The starting design was a 63-residue minibinder that laid two helices across the strands and loops of its target, an acetyltransferase-like isoleucine patch superfamily enzyme from Pseudomonadota.

Target sequence: MDVEVGKCVYRLRCNDGSIIENPRIDGLEVEFLGRLGGVVEIEEGSIFRNTRISAGGAALITIKRTHSKGIKNTRIETACPCKFKQLFIDEGCSIEGARFALVDDANLFVSIGKDCMMSSNILFRGADGHTIFNVATGEVLNRSTPIVVGDHVWIGAGATFLKGAQISSNVIVGSNTLLSRKFEEKFVAIAGTPARVVKTGVNWDRARIPEYELAMSRNLHHDNR

Starting binder sequence: SDEDFIKYLKLNSRMIVDYVRNSDDSEEEKEKEVEFFREKAEQLLEAKGLEGYFEEIEEILKL

Here is the predicted structure of the unmutated complex.
């Protein structure tokens, strides 16, 4: 499928493989800004509330089918004179409120794995917006690198992912955490400004504590262990 | 899934190449744009532990 310079494509990919062009999806507004165009693909079954995509910068934005709680109060911004912008949100994610700021530099990548649960006031910032350079050499020091979130990550309210922030699967990100580097660890909690591993050997579940404890009681009785 | 992500990256790579080919940039500028994307795609694949797919992506990125 060829993409021409400045072409704007908004489509819904249905379960049967068919495509609906320029869909109307409750709770989601999609607009194209600037001259560079872009592509927005939404998978059928996705749920949105109070969410806007301001697409541009020759972006490819793909959102696989959301968790039933959906993506809410979210802004995805890729429009600027710089191309190319990439956002991939894999299946089963829920978001209470985020801003994906993919502006001010070229070739910005954000990838979100499966089954992530994000709270509110979360920021993904693809670029610094201005140059930091080595005073001795003149070398640019702050080029953007991809932001990557693995599978099954719980992101607490107010967390910020700066350029180069990368976290693995089965991670808890504490409230107001500032991430700006790669963490290889799985089954950890990460928190702080700057971010650090604060707990090991942990994971999380969407179930509230009473429901989780009830389920664990049933499993213990069922297994009779 | 990794499969869905790789499909996404392959689509993105094809879009980039088509976009660059259809631009009125010089051949040198086109080569630089593809190279810039190639570097970022490699970084993304490394971050996800999917380095084995880099040759497939590289083949798509040939102008």
């Amino acid at each position: 499928m060829d993409v021409e310079v400045g072409k704007c494509v908004y489509r819904l990919r249905c379960n049967d493989g068919s495509i609906i062009e320029n869909p109307r999806i409750d709770g989601l507004e999609v607009e194209f800004l600037g001259r560079l165009g872009g592509v927005v693909e939404i998978e059928e079954g996705s749920i949105f509330r109070n969410t806007r995509i301001s697409a541009g910068g020759a972006a490819l934005i793909t959102i696989k089918r959301t968790h039933s709680k959906g993506i809410k109060n979210t802004r995805i911004e890729t429009a600027c004179p710089c191309k190319f912008k990439q956002l991939f949100i894999d299946e089963g994610c829920s978001i209470e409120g985020a801003r994906f700021a993919l502006v001010d530099d070229a070739n910005l990548f954000v990838s979100i794995g499966k089954d992530c649960m994000m709270s509110s006031n979360i920021l993904f910032r693809g670029a610094d917006g201005h140059t930091i350079f080595n005073v001795a050499t003149g070398e640019v020091l702050n080029r953007s690198t991809p932001i990557v979130v693995g599978d099954h990550v719980w992101i607490g309210a107010g967390a910020t992912f700066l350029k180069g922030a990368q976290i693995s699967s089965n991670v808890i990100v504490g409230s107001n955490t500032l991430l700006s580097r790669k963490f290889e660890e799985k089954f950890v909690a990460i928190a702080g400004t700057p971010a650090r591993v604060v707990k090991t050997g942990v994971n999380w579940d969407r179930a509230r504590i009473p429901e989780y404890e009830l389920a664990m009681s049933r499993n213990l009785h069922h297994d009779n262990r | 899934s990794d499969e869905d992500f790789i499909k996404y990256l392959k689509l993105n790579s094809r879009m980039i190449v088509d976009y660059v080919r259809n631009s009125d940039d010089s051949e040198e500028e086109k080569e630089k744009e593809v190279e810039f994307f190639r570097e970022k795609a490699e970084q993304l694949l490394e971050a996800k532990g999917l380095e084995g797919y880099f040759e497939e992506i590289e083949e798509i990125l040939k102008l």

On binder helix 1, Phe5, Tyr8, Leu11 and Met15 covered a largely hydrophobic patch around target Leu60 and Phe88, while Ile16, Tyr19 and Val20 gathered around target Phe84. Helix 2 rested on target Phe109, Pro146 and Val148. All structures and changes in binding came from computation, not experiment. Each mutant was made from, and compared with, the best design so far, called the incumbent.

## Mutant 1

In p.Phe37Gln + p.Ala47Glu, the original residues touched target Phe109 and Val148, respectively. Predicted binding was greatly reduced. Binder Gln37 hydrogen-bonded to target Asn107, and binder Glu47 to target Gln166. These bonds probably compensated poorly for the lost hydrophobic packing, and helix 1 also lost hydrogen bonds to the target backbone.

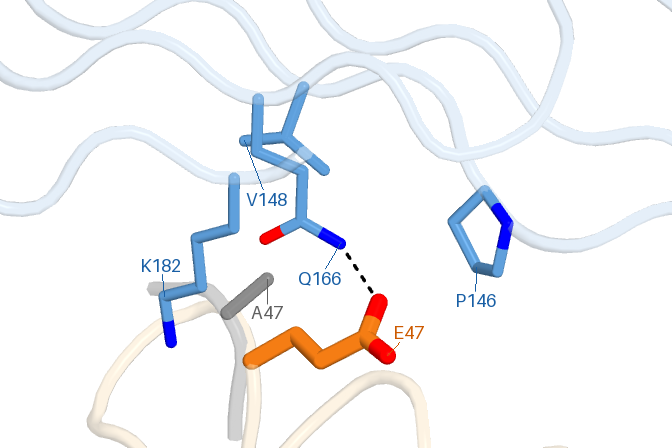
Binder p.Ala47Glu is shown with the old side chain in gray, the new in orange, and target Pro146, Val148 and Gln166 in blue. Throughout, dashed lines are the polar contacts of just the one model drawn; the description keeps to bonds found in a majority of the models.

## Mutant 2

The mutations p.Met15Leu + p.Asp18His + p.Leu44Arg replaced a methionine on target Val3, Val39 and Leu60, an aspartate near target Asp2, and a leucine on target Phe109 and Pro146. Predicted binding was sharply reduced. The binder could not be placed reliably, so no contacts explained the loss, although arginine plausibly suited its hydrophobic surroundings poorly.

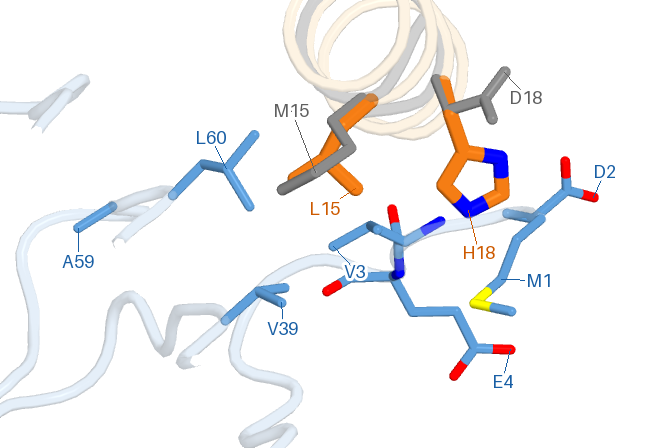
Binder p.Met15Leu + p.Asp18His, overlaid on the incumbent's pose, with target Asp2, Val3, Val39 and Leu60.

## Mutant 3

This mutant carried p.Tyr8Arg + p.Glu33Arg + p.Lys40Arg. The tyrosine had covered target Leu60, Thr62 and Phe88, the glutamate had paired with target Lys83, and the lysine had touched target Phe109 and Ser144. Predicted binding was reduced. Binder Arg8 gained a salt bridge to target Glu41, but the three arginines lay near target Arg13, Lys83 and Arg143, respectively, suggesting charge repulsion.

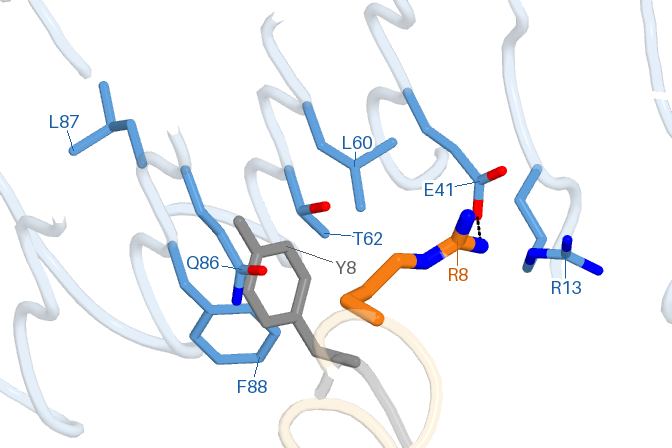
Binder p.Tyr8Arg with target Arg13, Glu41, Leu60 and Phe88.

## Mutant 4

Before p.Ile16Asp + p.Ser23Asn + p.Ala47Ile, the isoleucine lay against target Phe84, the serine grazed target Val5, and the alanine met target Val148. The combination greatly reduced predicted binding. No dependable pose emerged, leaving the cost of a carboxylate beside an aromatic ring as only a possible cause.

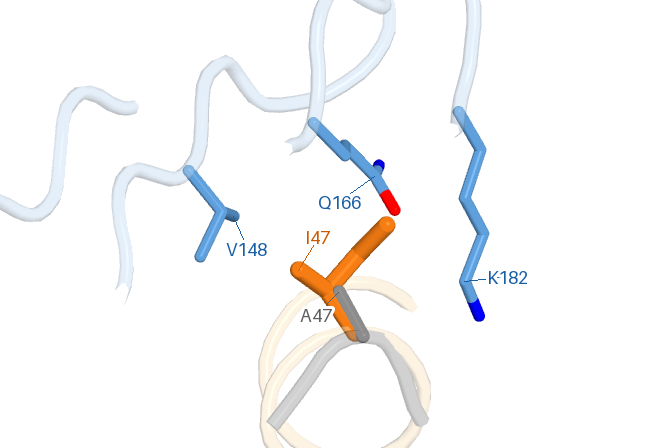
Binder p.Ala47Ile, overlaid on the incumbent's pose, with target Val148, Gln166 and Lys182.

## Mutant 5

The pair p.Tyr8Val + p.Lys40Arg replaced a tyrosine hydrogen-bonded to the backbone of target Leu60 and Leu87, and a lysine bonded to that of target Ser144. Predicted binding improved, and this mutant became the incumbent. Binder Val8 sat against target Leu60, Thr62, Gln86 and Phe88, suggesting that nonpolar packing could suffice there. Binder Arg40 kept the backbone bond and added packing against target Asn107 and Ser144. Either mutation could have driven the gain.

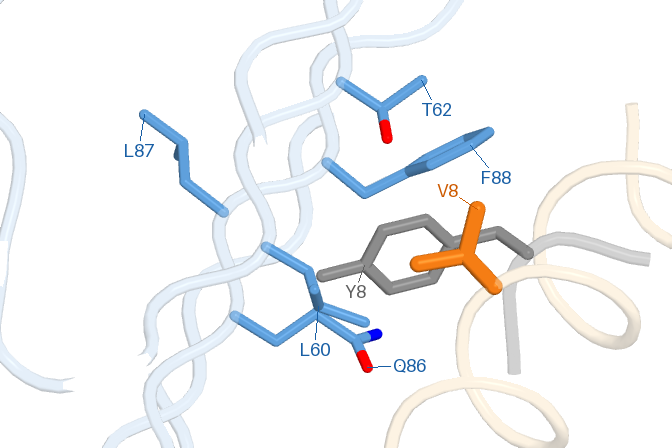
Binder p.Tyr8Val with target Leu60, Thr62, Gln86 and Phe88.

## Mutant 6

In p.Leu9Trp + p.Glu33Trp + p.Gln43Leu, the leucine had brushed target Gln86 and Phe109, the glutamate had skirted target Lys83 and Phe84, and the glutamine had rested on target Thr145 and Pro146. Predicted binding was much reduced. Both tryptophans packed against the target, but their bulk may have displaced the binder, which shifted and lost its links to target Lys64 and Asp90.

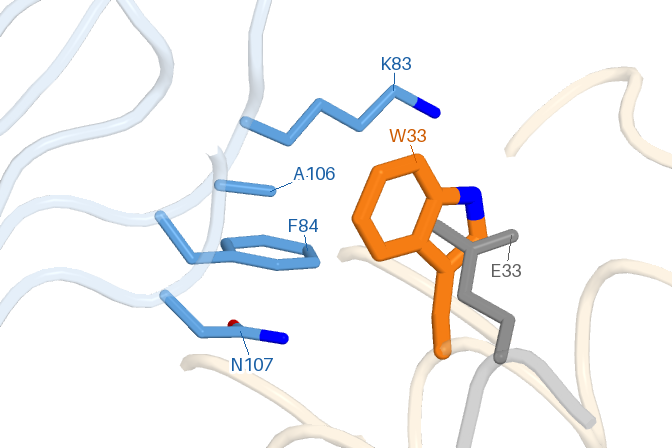
Binder p.Glu33Trp with target Lys83, Phe84 and Ala106.

## Mutant 7

The set p.Phe5Leu + p.Asn12Asp + p.Met15Lys altered a phenylalanine on target Phe88, an asparagine hydrogen-bonded to target Gln86, and a methionine on target Val3, Ala58 and Leu60. A large reduction in predicted binding followed. Binder Leu5 kept its contact, but Asp12 and Lys15 no longer packed against target Leu60, whose nonpolar surface probably disfavored charged groups.

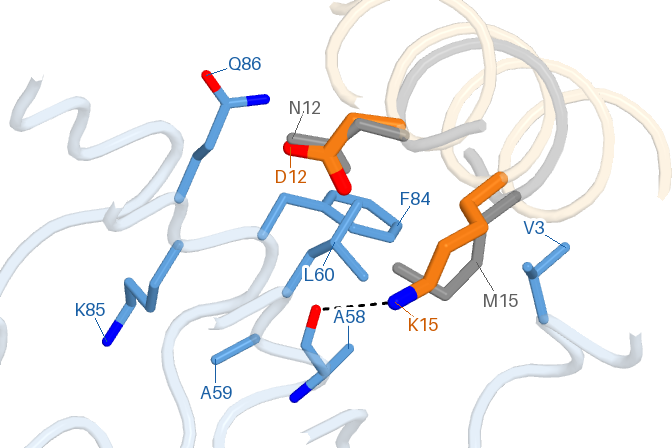
Binder p.Asn12Asp + p.Met15Lys with target Val3, Ala58, Leu60 and Gln86.

## Mutant 8

Before p.Asn12Ala + p.Gln43Met + p.Leu44Thr, the asparagine contacted target Leu60 and Gln86, the glutamine target Thr145 and Pro146, and the leucine target Phe109 and Pro146. Predicted binding was improved, and all three mutations were carried forward. Binder Met43 and Thr44 kept the same partners, while Ala12 made only light contact. The helices may have settled more closely, since binder Leu9, Met15 and Arg40 gained packing against target Phe109, Phe84 and Pro146, respectively.

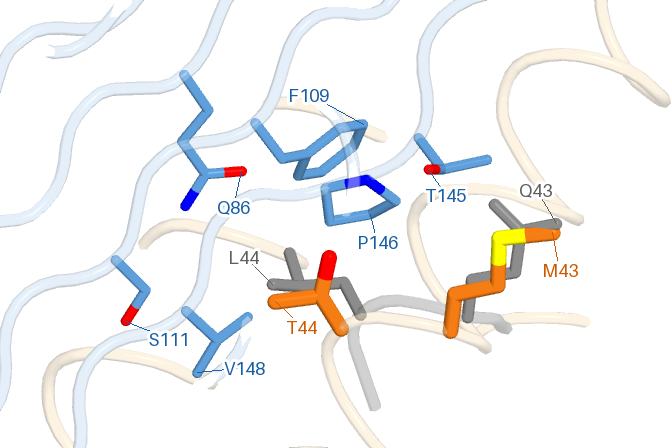
Binder p.Gln43Met + p.Leu44Thr with target Phe109, Thr145 and Pro146.

## Mutant 9

The mutations p.Asp25Glu + p.Phe36Gly + p.Met43Gln affected a loop aspartate without a stable partner, a phenylalanine grazing target Asn107 and Arg143, and a methionine on target Thr145 and Pro146. Predicted binding was essentially unchanged, and the incumbent stayed. Binder Gln43 still met target Pro146, and the ring at binder position 36 appeared dispensable.

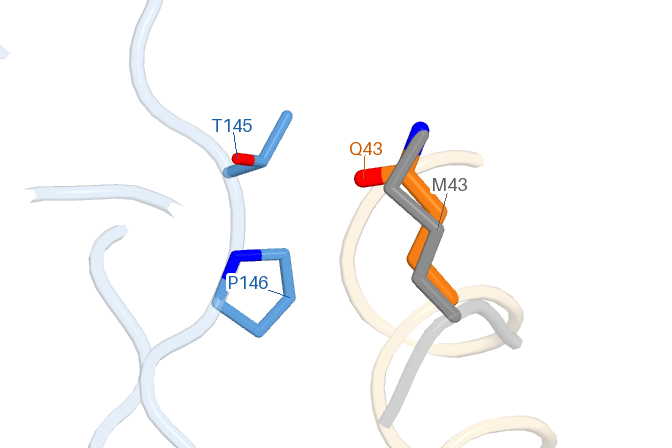
Binder p.Met43Gln with target Thr145 and Pro146.

## Mutant 10

In p.Ser1Asn + p.Met15Lys + p.Glu33His, the serine's backbone had bonded to target Asp90, the methionine had spanned target Val3, Glu4, Ala58, Leu60 and Phe84, and the glutamate had brushed target Lys83 and Phe84. Predicted binding was greatly reduced. The pose was too uncertain to interpret, though the loss echoed mutant 7, which also had binder Lys15.

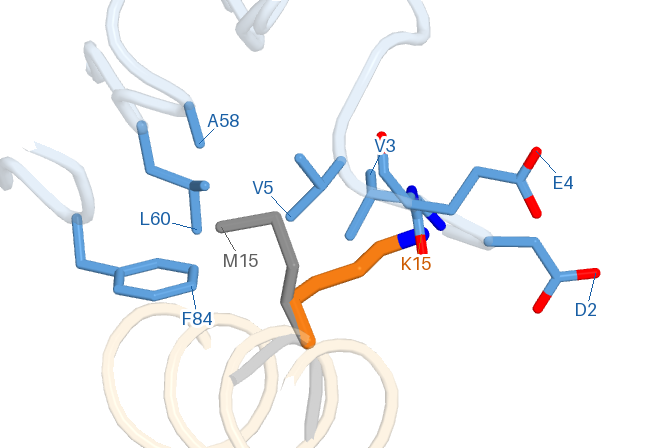
Binder p.Met15Lys, overlaid on the incumbent's pose, with target Val3, Ala58, Leu60 and Phe84.

## Mutant 11

The pair p.Ile16Val + p.Thr44Ile changed an isoleucine on target Phe84 and a threonine on target Phe109 and Pro146. This left predicted binding about unchanged, and neither mutation was kept. Those contacts persisted, and binder Ile44 also reached target Val148. Both sites seemed to tolerate similar uncharged, branched side chains.

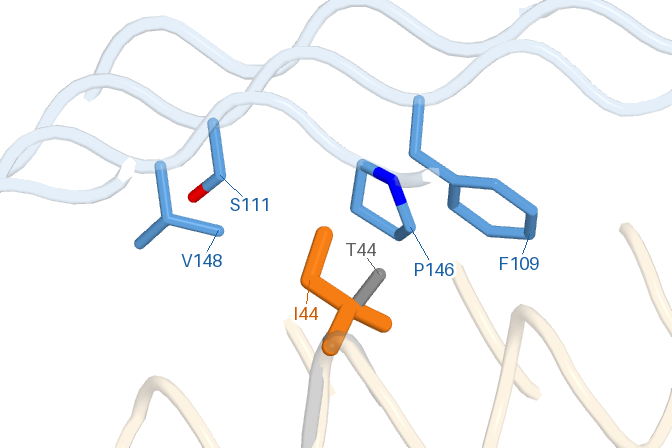
Binder p.Thr44Ile with target Phe109, Pro146 and Val148.

## Mutant 12

This mutant combined p.Val8Ile + p.Glu33Gln + p.Phe37Met. The valine had touched target Leu60, Thr62, Gln86 and Phe88, the glutamate had grazed target Lys83 and Phe84, and the phenylalanine had leaned on target Asn107 and Phe109. Predicted binding was reduced. Binder Ile8 lost target Thr62 and Gln86, binder Met37 lost target Asn107, and binder Gln33 had no lasting partner, suggesting a looser fit.

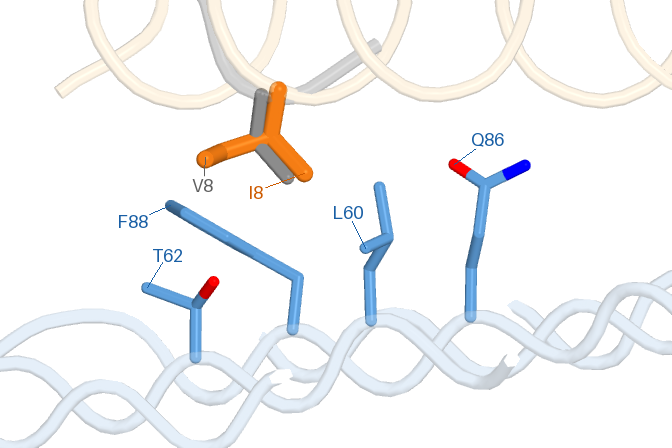
Binder p.Val8Ile with target Leu60, Thr62, Gln86 and Phe88.

## Mutant 13

The set p.Glu33Asn + p.Arg40Lys + p.Met43Arg replaced the same peripheral glutamate, an arginine lying across target Asn107, Phe109, Arg143 and Pro146, and the methionine on target Thr145 and Pro146. Predicted binding was strongly reduced. Binder Lys40 retained only target Phe109, losing the backbone bond to target Ser144, and binder Arg43 touched only target Pro146. A weaker hold on this loop probably contributed.

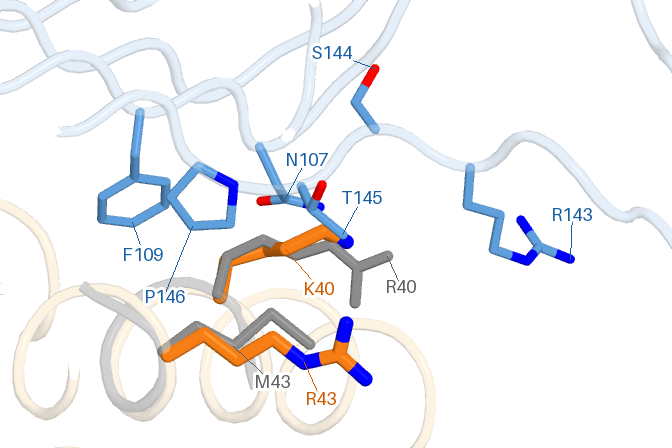
Binder p.Arg40Lys + p.Met43Arg with target Phe109, Arg143, Ser144 and Pro146.

## Mutant 14

Before p.Asp2Leu + p.Val8Asp + p.Phe37Lys, the aspartate had no consistent partner, the valine occupied the patch around target Leu60 and Phe88, and the phenylalanine met target Asn107 and Phe109. Together they greatly reduced predicted binding. Binder Asp8 hydrogen-bonded to target Thr62 and Gln86, but binder Lys37 lost target Phe109. Burying a charge and removing aromatic packing likely outweighed the new bonds.

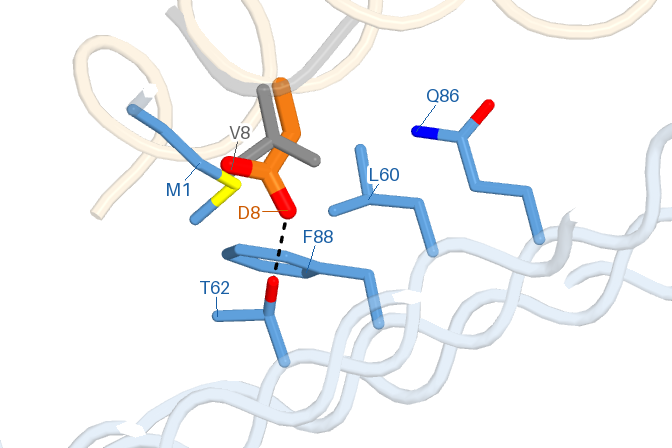
Binder p.Val8Asp with target Leu60, Thr62, Gln86 and Phe88.

## Mutant 15

In p.Met15Tyr + p.Phe36Ile + p.Phe37Met, the methionine's partners had included target Leu60 and Phe84. Binder Phe36 had been peripheral, whereas Phe37 had pressed against target Asn107 and Phe109. Predicted binding was reduced. Binder Tyr15 met target Met1, Val3, Val39 and Ala58 but missed Leu60 and Phe84, perhaps fitting less well than flexible methionine. Binder Ile36 took over target Asn107, leaving binder Met37 only target Phe109.

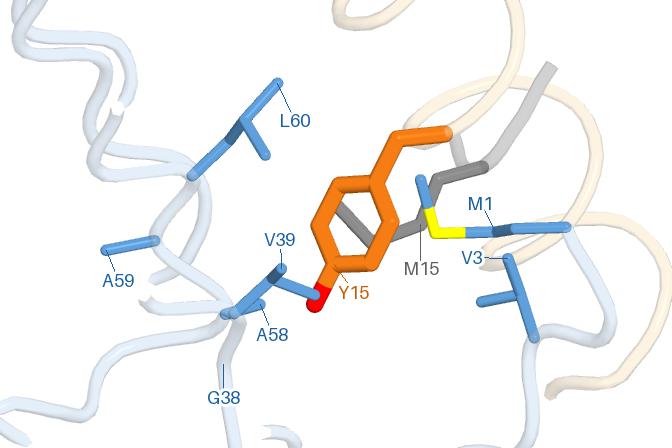
Binder p.Met15Tyr with target Met1, Val3, Val39, Ala58 and Leu60.

## Mutant 16

The mutations p.Val8Phe + p.Leu11Glu + p.Phe36Ala replaced the valine on target Leu60, Thr62, Gln86 and Phe88, a leucine on target Met1, Val3 and Leu60, and the phenylalanine grazing target Asn107 and Arg143. Predicted binding improved, making this mutant the incumbent. Binder Phe8 kept the valine's partners and added target Leu87. Binder Glu11 formed a salt bridge with target Arg11, despite nearby target Glu41, while binder Ala36 remained peripheral. Fuller packing and the charge pair may both have helped.

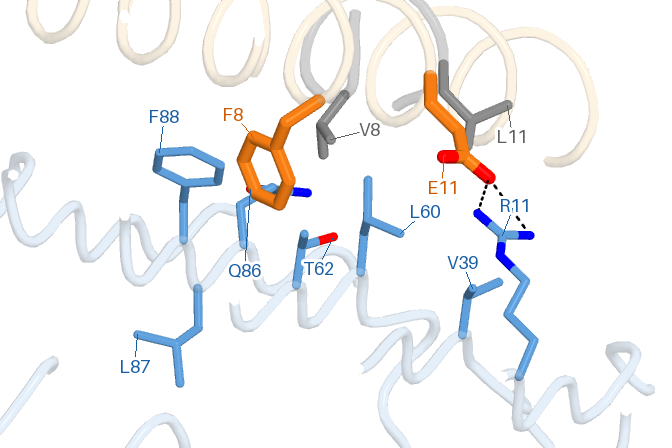
Binder p.Val8Phe + p.Leu11Glu with target Arg11, Leu60, Leu87 and Phe88.

## Mutant 17

The set p.Glu11Asp + p.Arg40Tyr + p.Ala47Glu changed the glutamate paired with target Arg11, the arginine bonded to target Ser144, and the alanine on target Val148. Predicted binding was reduced. The shorter binder Asp11 lost the salt bridge, Tyr40 kept its packing but lost the backbone bond, and Glu47 exchanged its packing for a hydrogen bond to target Ser168. Any of these losses could have mattered.

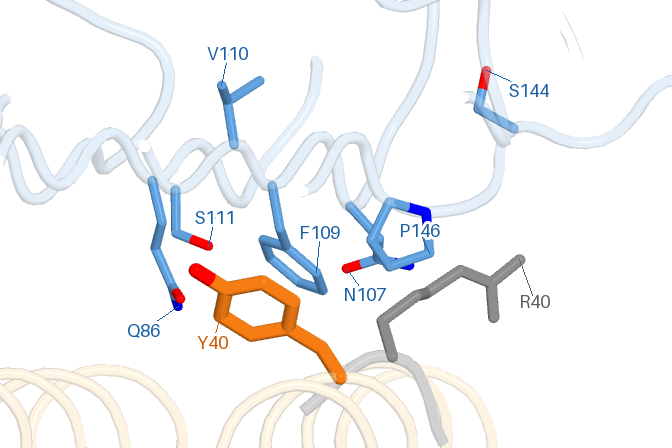
Binder p.Arg40Tyr with target Phe109, Ser144 and Pro146.

## The final design and the target's preferences

Mutant 16 was the best design overall, with predicted binding greatly improved over the start. Through mutants 5, 8 and 16, it had acquired p.Tyr8Phe + p.Leu11Glu + p.Asn12Ala + p.Phe36Ala + p.Lys40Arg + p.Gln43Met + p.Leu44Thr, and its interface was modelled with confidence.

Final binder sequence: SDEDFIKFLKEASRMIVDYVRNSDDSEEEKEKEVEAFRERAEMTLEAKGLEGYFEEIEEILKL

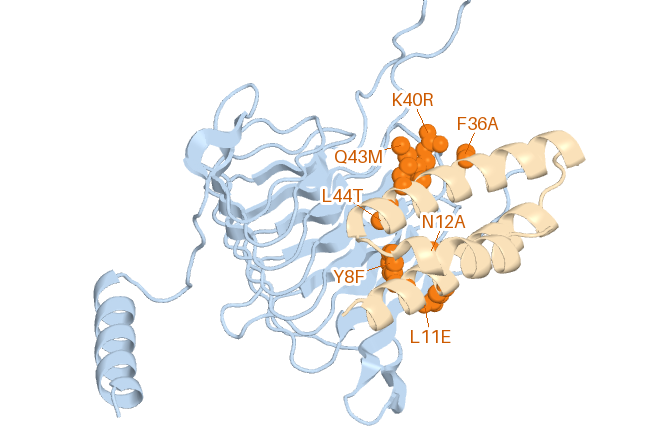
The final complex, with the target in pale blue, the binder in pale orange, and side chains that differ from the start as orange spheres.

Because every mutant combined mutations, preferences at single positions remained inferences. On binder helix 1, the predictions favored a nonpolar face: Phe5 and Phe8 around target Phe88, Met15 on target Leu60, and Ile16 or Val16 with Tyr19 and Val20 around target Phe84. Shape seemed to matter at binder position 8, where valine and phenylalanine accompanied gains but isoleucine did not. Alongside this face, the favored binder had a small Ala12 and a Glu11 long enough to reach target Arg11.

On binder helix 2, the predictions favored aromatic Phe37 against target Phe109, Arg40 bonded to the backbone of target Ser144, uncharged side chains such as Met43 and Thr44, and a small Ala47 against target Val148. Binder position 36 needed no bulk. Every mutant that replaced binder Met15, Phe37, Ala47 or Glu33, the partner of target Lys83, had reduced predicted binding. The predictions also argued against charges at binder positions 8, 12, 15, 16, 37 and 44, and against tryptophans at lightly contacting sites. New hydrogen bonds generally appeared a poor exchange for hydrophobic packing.